User: The target is a DUF222 domain-containing protein from Mycobacteriaceae.

Target sequence: MGSGGVVDRQTVTAIFDALDAAADRLVGLDFDALTTPEWLVLLGRCEKVRRRLPVAEHQLINNLARQASAEELGGKLSHAIADWALTSRTEASRRSNAAADLGPRRALTGEPIAPVLAGPPPPNATARSAPSTSR

Starting minibinder: SLSRKRDRIFVRWVKNMRRKGYSKEEIEEILDQMEKHFKDIAASNPDLTEDQLERAEASIEAIRNSKKLLN

Folding the sequences together gives this model.
């Protein structure tokens, strides 16, 4: 199979398995042995991870928006996102809108085109945080 | 009920996969991944609300019920 930039299922699975394993270990850490400068550096690293996760999420949501029927989703896209990610519908709509603005797009011919990078800057700082909807 | 709404969604999903030609074994593997997803998110995310946990449990139950269509 020609692989000119298309990632196969096995690679996708392996990358997410590694991410899951690392995230599980991260959740189990305590940071009491470190210093204030180290805490600040790690807080920044948390933000860097937070800012990169939406890149994958936007692609997934946009694929669903383009290709999944309401029947396959069990309803509208925002409800399906809320059900699968276990978020509120408001947050699911926010993520869907961010994906449409920031994620990869396709031309009418089906060719990929760059996201809206030449327009307004991505709202990555706000959209990348887990929404701070209080419970 | 929430459980019945979830049941209908996953039953439809199984029927759709059969219509597309997936084997029993392929469908079971996908359903296992879906069940694991909800179990893992419920276990790994300490800030889920009771409503979100209820929704995850309903989905797990519905996935388990839909597997019975494969027998």
């Amino acid at each position: 199979m020609g692989s000119g930039g298309v990632v196969d299922r096995q690679t996708v699975t392996a990358i997410f398995d590694a991410l899951d394993a690392a995230a599980d270990r991260l959740v189990g850490l305590d940071f009491d042995a470190l210093t204030t400068p180290e805490w600040l550096v790690l807080l920044g690293r948390c933000e860097k991870v937070r800012r990169r996760l939406p890149v994958a999420e936007h692609q997934l949501i946009n694929n669903l928006a383009r290709q999944a029927s309401a029947e396959e989703l069990g309803g509208k896209l925002s409800h399906a996102i809320a059900d699968w990610a276990l978020t509120s519908r408001t947050e699911a709509s926010r993520r869907s809108n961010a994906a449409a603005d920031l994620g990869p797009r396709r031309a009418l011919t089906g060719e990929p085109i760059a996201p809206v990078l030449a327009g307004p800057p991505p709202p990555n700082a706000t959209a990348r945080s887990a929404p701070s909807t209080s419970r | 009920s929430l459980s019945r709404k979830r049941d209908r969604i996953f039953v439809r999903w199984v029927k759709n996969m059969r219509r597309k030609g997936y084997s029993k074994e392929e469908i079971e593997e996908i359903l296992d991944q879906m069940e694991k997803h909800f179990k893992d998110i419920a276990a790994s995310n300490p800030d889920l609300t009771e409503d979100q946990l209820e929704r995850a449990e309903a989905s797990i139950e519905a996935i388990r019920n839909s597997k019975k269509l494969l027998n």

Advisor: All structures and binding effects described here are computed predictions, not laboratory measurements.

User: What does p.Asn16Arg do in the binder's first helix?

Advisor: The candidate ranks about the same, so the starting design remains the template for further changes. Binder Asn16 only grazes target Glu72. Arginine could in principle pair with that acid, but the candidate cannot be placed reliably on the target, so its contacts are uncertain.

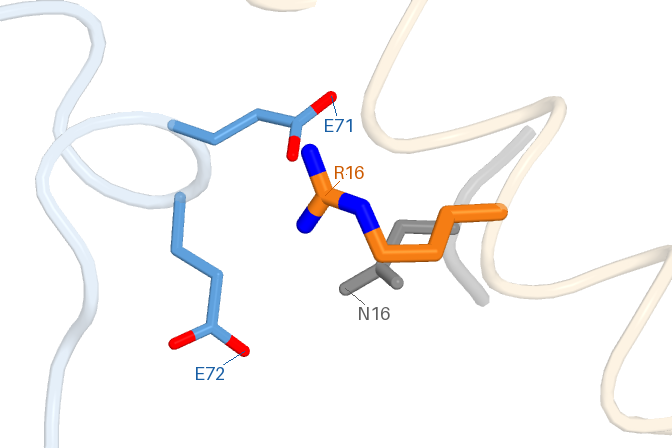
The p.Asn16Arg candidate is laid onto the earlier design's pose, with the old side chain gray, the new one orange, and target Glu71 and Glu72 blue. The close-ups each come from a single predicted structure, whose polar contacts are dashed; some don't hold up in repeat predictions, and the text doesn't count them.

User: What about p.Met34Ala in the second helix?

Advisor: This is a better predicted binder and becomes the template. Alanine rests against target Trp84, as methionine did. Binder Trp13 now reaches that ring too, while binder Lys20 loses its salt bridge to target Glu72. The smaller side chain may leave the bulky tryptophan more room to settle against the binder.

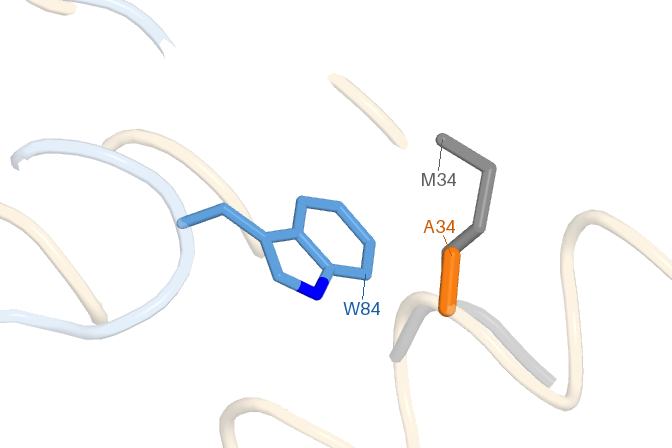
The change p.Met34Ala is shown beside target Trp84.

User: How do p.Ala34Leu and p.Arg55Leu fare together?

Advisor: The pair ranks worse and is dropped. In the template, binder Ala34 meets target Trp84, and Arg55, in the binder's third helix, forms a salt bridge with target Asp83. The candidate has no dependable pose. Leucine cannot supply that charge pair and might crowd Trp84 at position 34, but either change could be responsible.

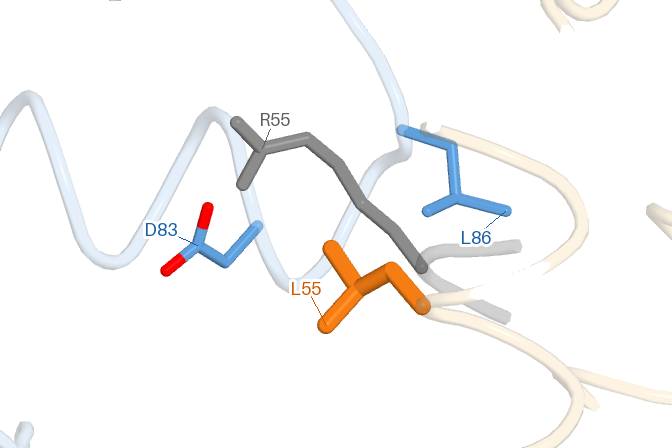
The change p.Arg55Leu is shown with target Asp83 and Leu86.

User: And p.Trp13Ile in the first helix?

Advisor: It is predicted to bind better and is carried forward. Binder Trp13 lay against target Trp84 and hydrogen-bonded to the backbone of target Glu72, whereas isoleucine simply packs against Glu72. Elsewhere, binder His37 loses contacts with Trp84, binder Phe38 leaves target Leu86, and binder Arg55 approaches the similarly charged target Arg89. These shifts do not explain the gain, though a smaller aliphatic side chain may fit more easily here.

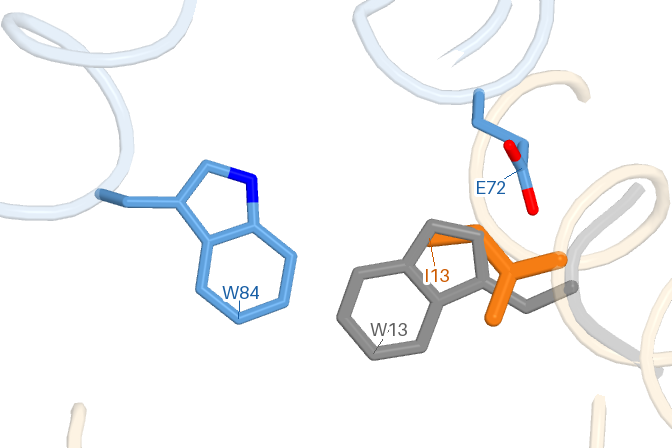
Target Glu72 and Trp84 are drawn around p.Trp13Ile.

User: What happens next door, with p.Arg12Ala?

Advisor: The change is predicted to be advantageous and joins the template. Binder Arg12 leaned on target Glu71 without forming a salt bridge, while alanine touches both Glu71 and Glu72. A nearby acid does not always call for a positive charge, and the short side chain probably lets this helix sit more snugly.

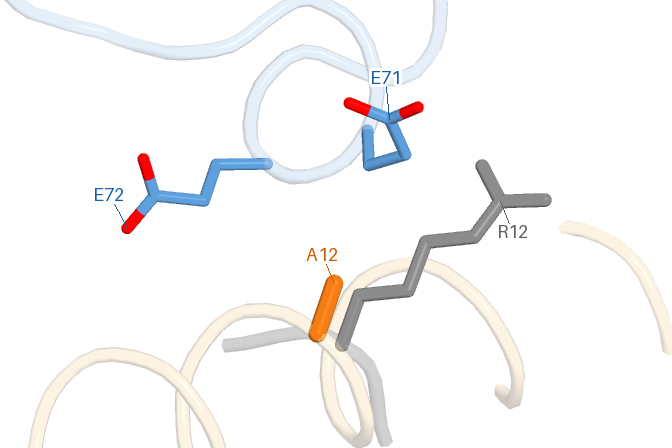
The change p.Arg12Ala appears beside target Glu71 and Glu72.

User: Suppose p.Phe38His in the second helix is combined with p.Gln52Ala in the third?

Advisor: That makes a far poorer predicted binder, and the template stands. Histidine still meets target Trp84, but it is smaller and more polar than phenylalanine. Binder Gln52 hydrogen-bonded to the backbone of target Leu86, which alanine hardly reaches. Binder Arg55 is no longer close to target Arg89, yet that does not rescue the candidate. The lost hydrogen bond, weaker ring packing or both could account for the drop.

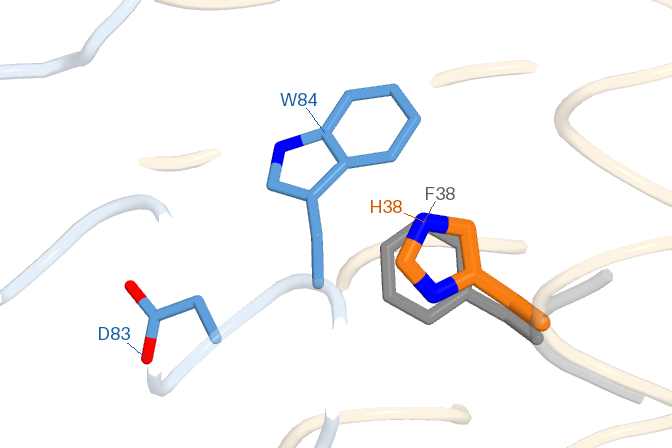
The change p.Phe38His is shown with target Asp83 and Trp84.

User: What comes of p.Ala12Ile, p.Ala34Pro and p.Leu69Glu?

Advisor: Together they rank far worse, and none is kept. Binder Ile12 retains the contacts with target Glu71 and Glu72, and binder Pro34 still touches target Trp84, but binder Asn16 stops packing against Glu72. Position 69, in the binder's third helix, has no consistent target contact with either residue. Proline is a natural suspect because it disrupts a helix's backbone hydrogen bonds, although extra bulk at 12 or a new charge at 69 could also matter.

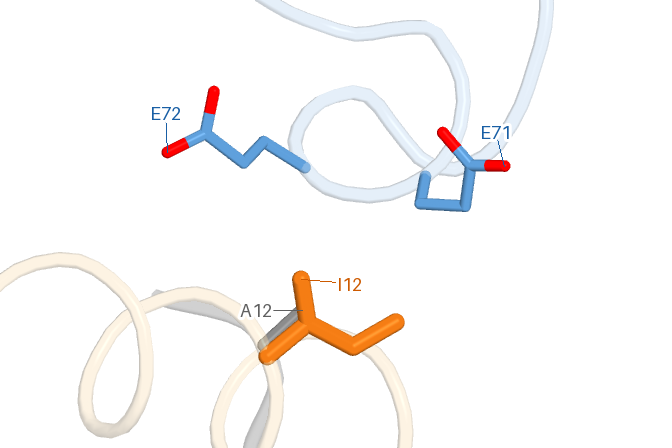
Target Glu71 and Glu72 are drawn beside p.Ala12Ile.

User: How about p.Asn71Gln at the binder's C-terminus?

Advisor: It is predicted to be tolerated, with no real gain, so the template keeps asparagine. Neither amide makes a lasting target contact from this loop position, which fits the unchanged ranking.

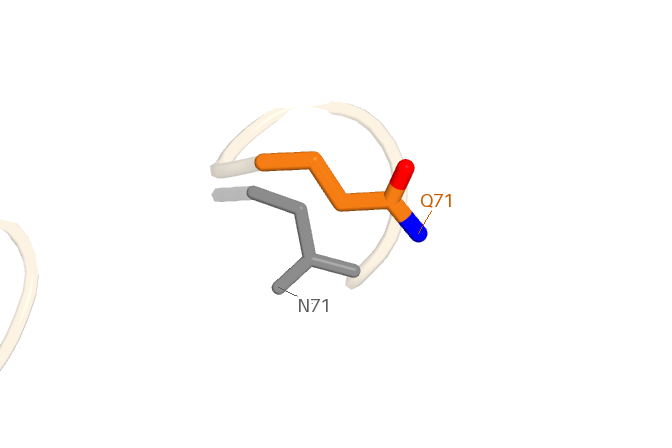
The change p.Asn71Gln is shown with no target residue near enough to draw.

User: What do p.Arg6Phe and p.Ile41Met do together?

Advisor: The candidate ranks better and becomes the template. In the binder's first helix, Phe6 keeps arginine's packing against target Asp83 but gives up the salt bridge, which binder Lys5 takes over. Binder Ile9 also gains contact with target Leu73. In the second helix, Ile41 touched target Ala85 and Leu86, while the more flexible methionine engages only Leu86. The benefit may come from a resettled first helix or a better fit at Leu86, and neither change can be credited alone.

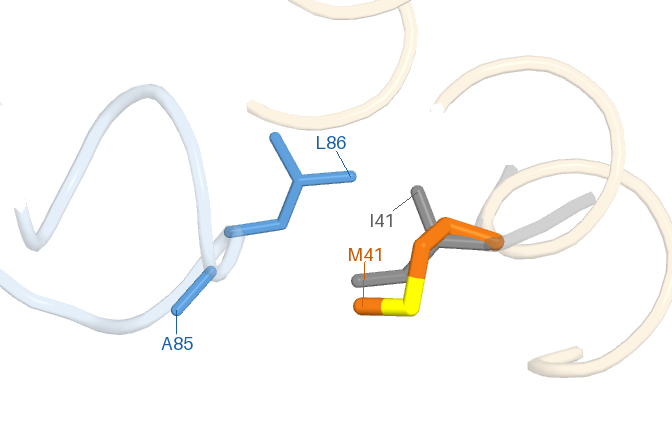
The change p.Ile41Met appears with target Ala85 and Leu86.

User: What does p.Asn16Arg do on this template?

Advisor: Predicted binding is about the same, and the change is not adopted. Binder Asn16 packs against target Glu72 and hydrogen-bonds to it. Arginine keeps the packing, forms a salt bridge with Glu72 and hydrogen-bonds to the backbone of target Gln67. The cost of immobilizing a long, charged side chain and stripping away its water may cancel those gains.

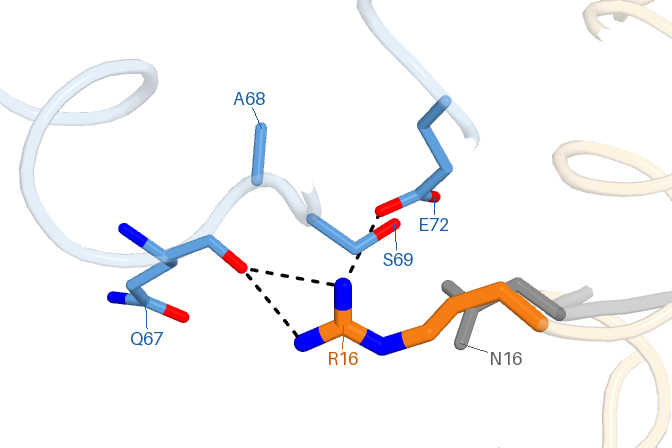
The change p.Asn16Arg is shown with target Gln67, Ala68, Ser69 and Glu72.

User: And if p.Asn16Arg comes with p.Lys5His and p.Asn45Ala?

Advisor: The trio ranks about level with the template, which stays as it is. Binder Arg16 again reaches target Gln67 and Glu72. Binder position 5 trades its salt bridge with target Asp83 for packing against target Gly74, and binder loop position 45 has no stable target contact before or after. The Lys5 bridge seems dispensable in this setting, although opposing effects could be cancelling.

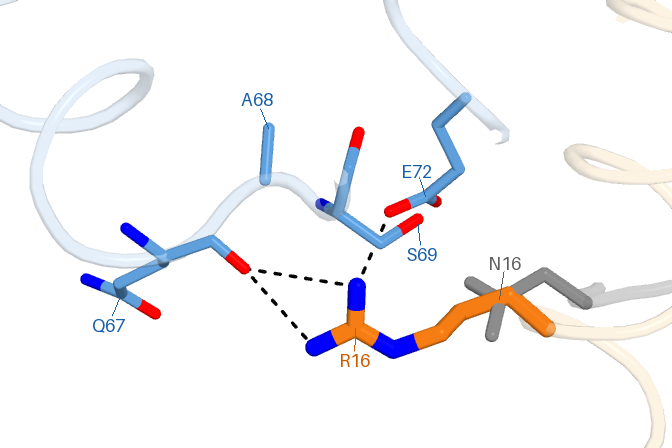
Target Gln67, Ala68, Ser69 and Glu72 are drawn around this candidate's p.Asn16Arg.

User: How does p.His37Phe in the second helix fare?

Advisor: It is predicted to be severely damaging, so histidine stays. In the template, binder His37 hydrogen-bonds to the backbone of target Trp84. Phenylalanine packs against that residue but has no ring nitrogen to make the bond. As this is the only change, it suggests that the polar contact matters much more than added hydrophobic surface.

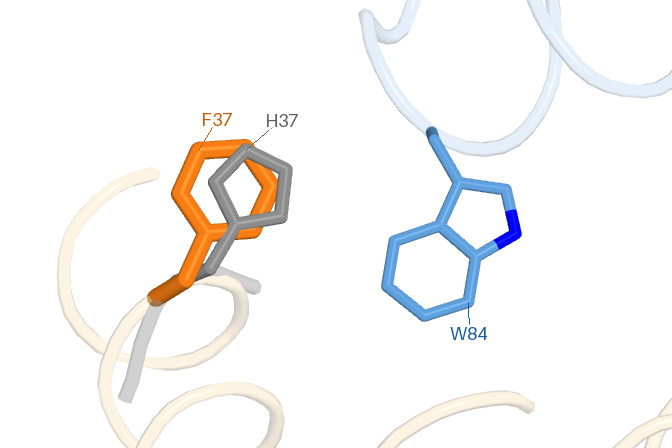
The change p.His37Phe is shown beside target Trp84.

User: What about p.Ile9Val, p.Asn16Arg and p.Arg55Lys?

Advisor: This candidate is predicted to bind better, and all three changes enter the template. In the binder's first helix, Ile9 packed against target Leu73 and Gly74, whereas valine only skims the stretch from Glu71 to Gly74, and binder Lys5 now touches Gly74. Binder Arg16 again bonds to target Gln67 and Glu72. Binder Lys55 preserves the salt bridge to target Asp83, packs against Asp83 and Leu86, and avoids arginine's close approach to target Arg89. Since p.Asn16Arg alone makes little difference, the gain probably involves Val9, Lys55 or the combination.

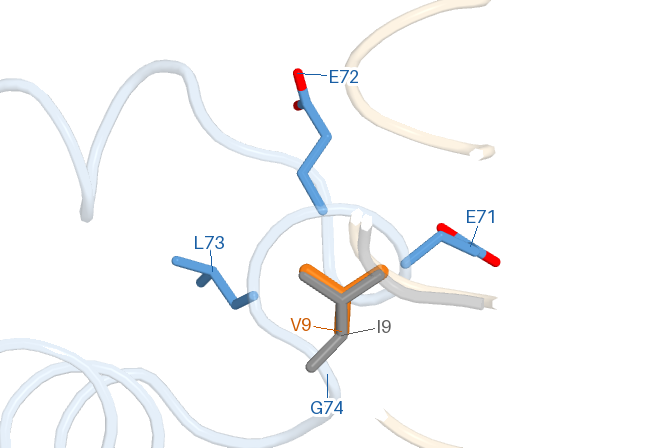
The change p.Ile9Val appears with target Glu71, Glu72, Leu73 and Gly74.

User: What follows from p.Lys5Gln with p.Gln52Ile?

Advisor: The result is a much poorer predicted binder, and both are discarded. Binder Lys5 touched target Gly74 and paired with target Asp83, albeit near target Arg89, while glutamine holds no consistent contact. Binder Ile52 lies against Asp83, giving up glutamine's packing and backbone hydrogen bond at target Leu86. Binder Asn45 picks up Leu86, but binder Phe6 and Lys55 both lose Asp83. Both candidates that replace Gln52 fall sharply, which points to its hydrogen bond, though neither isolates it.

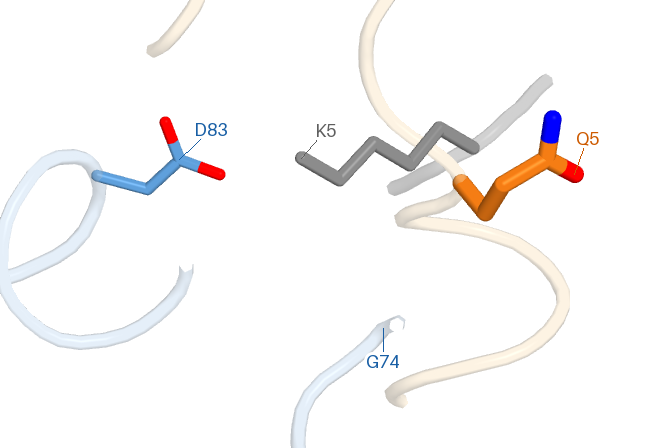
The change p.Lys5Gln is shown with target Gly74 and Asp83.

User: And p.Met41Tyr?

Advisor: It ranks far worse, so the template keeps methionine. Binder Met41 rests on target Leu86, while tyrosine touches both Ala85 and Leu86 and hydrogen-bonds to the Ala85 backbone. The added contacts do not explain the loss, but a large, rigid ring may fit poorly where isoleucine and methionine are accommodated.

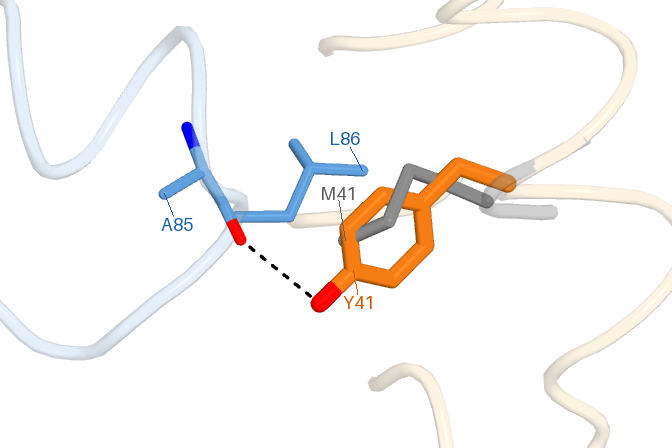
Target Ala85 and Leu86 are drawn beside p.Met41Tyr.

User: What does p.Ile13Leu do?

Advisor: The swap is predicted to be tolerated but brings no advantage, and isoleucine stays. Both side chains pack against target Glu72. Binder Lys5 is no longer near target Arg89, without apparent benefit. This position seems to accept either shape of medium-sized aliphatic residue.

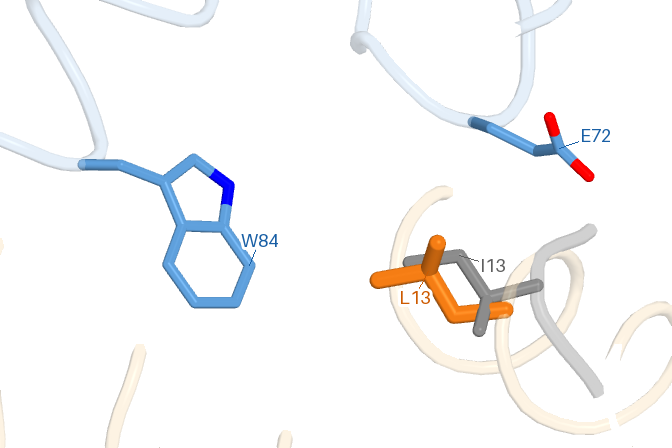
The change p.Ile13Leu appears with target Glu72 and Trp84.

User: Which design ranks best overall?

Advisor: It is the template carrying p.Arg6Phe, p.Ile9Val, p.Arg12Ala, p.Trp13Ile, p.Asn16Arg, p.Met34Ala, p.Ile41Met and p.Arg55Lys. It is predicted to bind far better than the starting design, and its interface is modelled with confidence.

Final sequence: SLSRKFDRVFVAIVKRMRRKGYSKEEIEEILDQAEKHFKDMAASNPDLTEDQLEKAEASIEAIRNSKKLLN

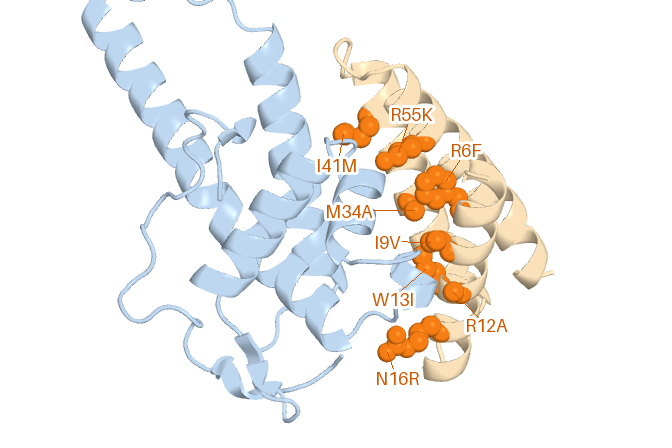
The whole final complex is shown with the target pale blue, the binder pale orange, and side chains that differ from the start as orange spheres.

User: What does this target want from a binder?

Advisor: The predictions favor hydrophobic packing around target Trp84 and Leu86, together with hydrogen bonds to their backbone from binder His37 and Gln52. Binder Phe10, Phe38 and a small Ala34 meet Trp84, while binder Met41 and Leu48 cover Leu86.

At target Glu71 and Glu72, they favor a small residue at binder position 12 and a medium aliphatic one at 13. Binder Arg16 adds polar contacts but no predicted gain on its own. Target Asp83 is met by binder Phe6 and the positive charges of Lys5 and Lys55, whose separate contributions are unresolved. Binder Tyr22 also hydrogen-bonds to target Arg9, a contact no candidate tests.

The clearest things to avoid in the binder are phenylalanine at 37 and tyrosine at 41. On the weaker evidence of combined changes, the predictions also disfavor replacing Gln52 or Phe38, putting leucine or proline at 34, and removing the positive charge at 55.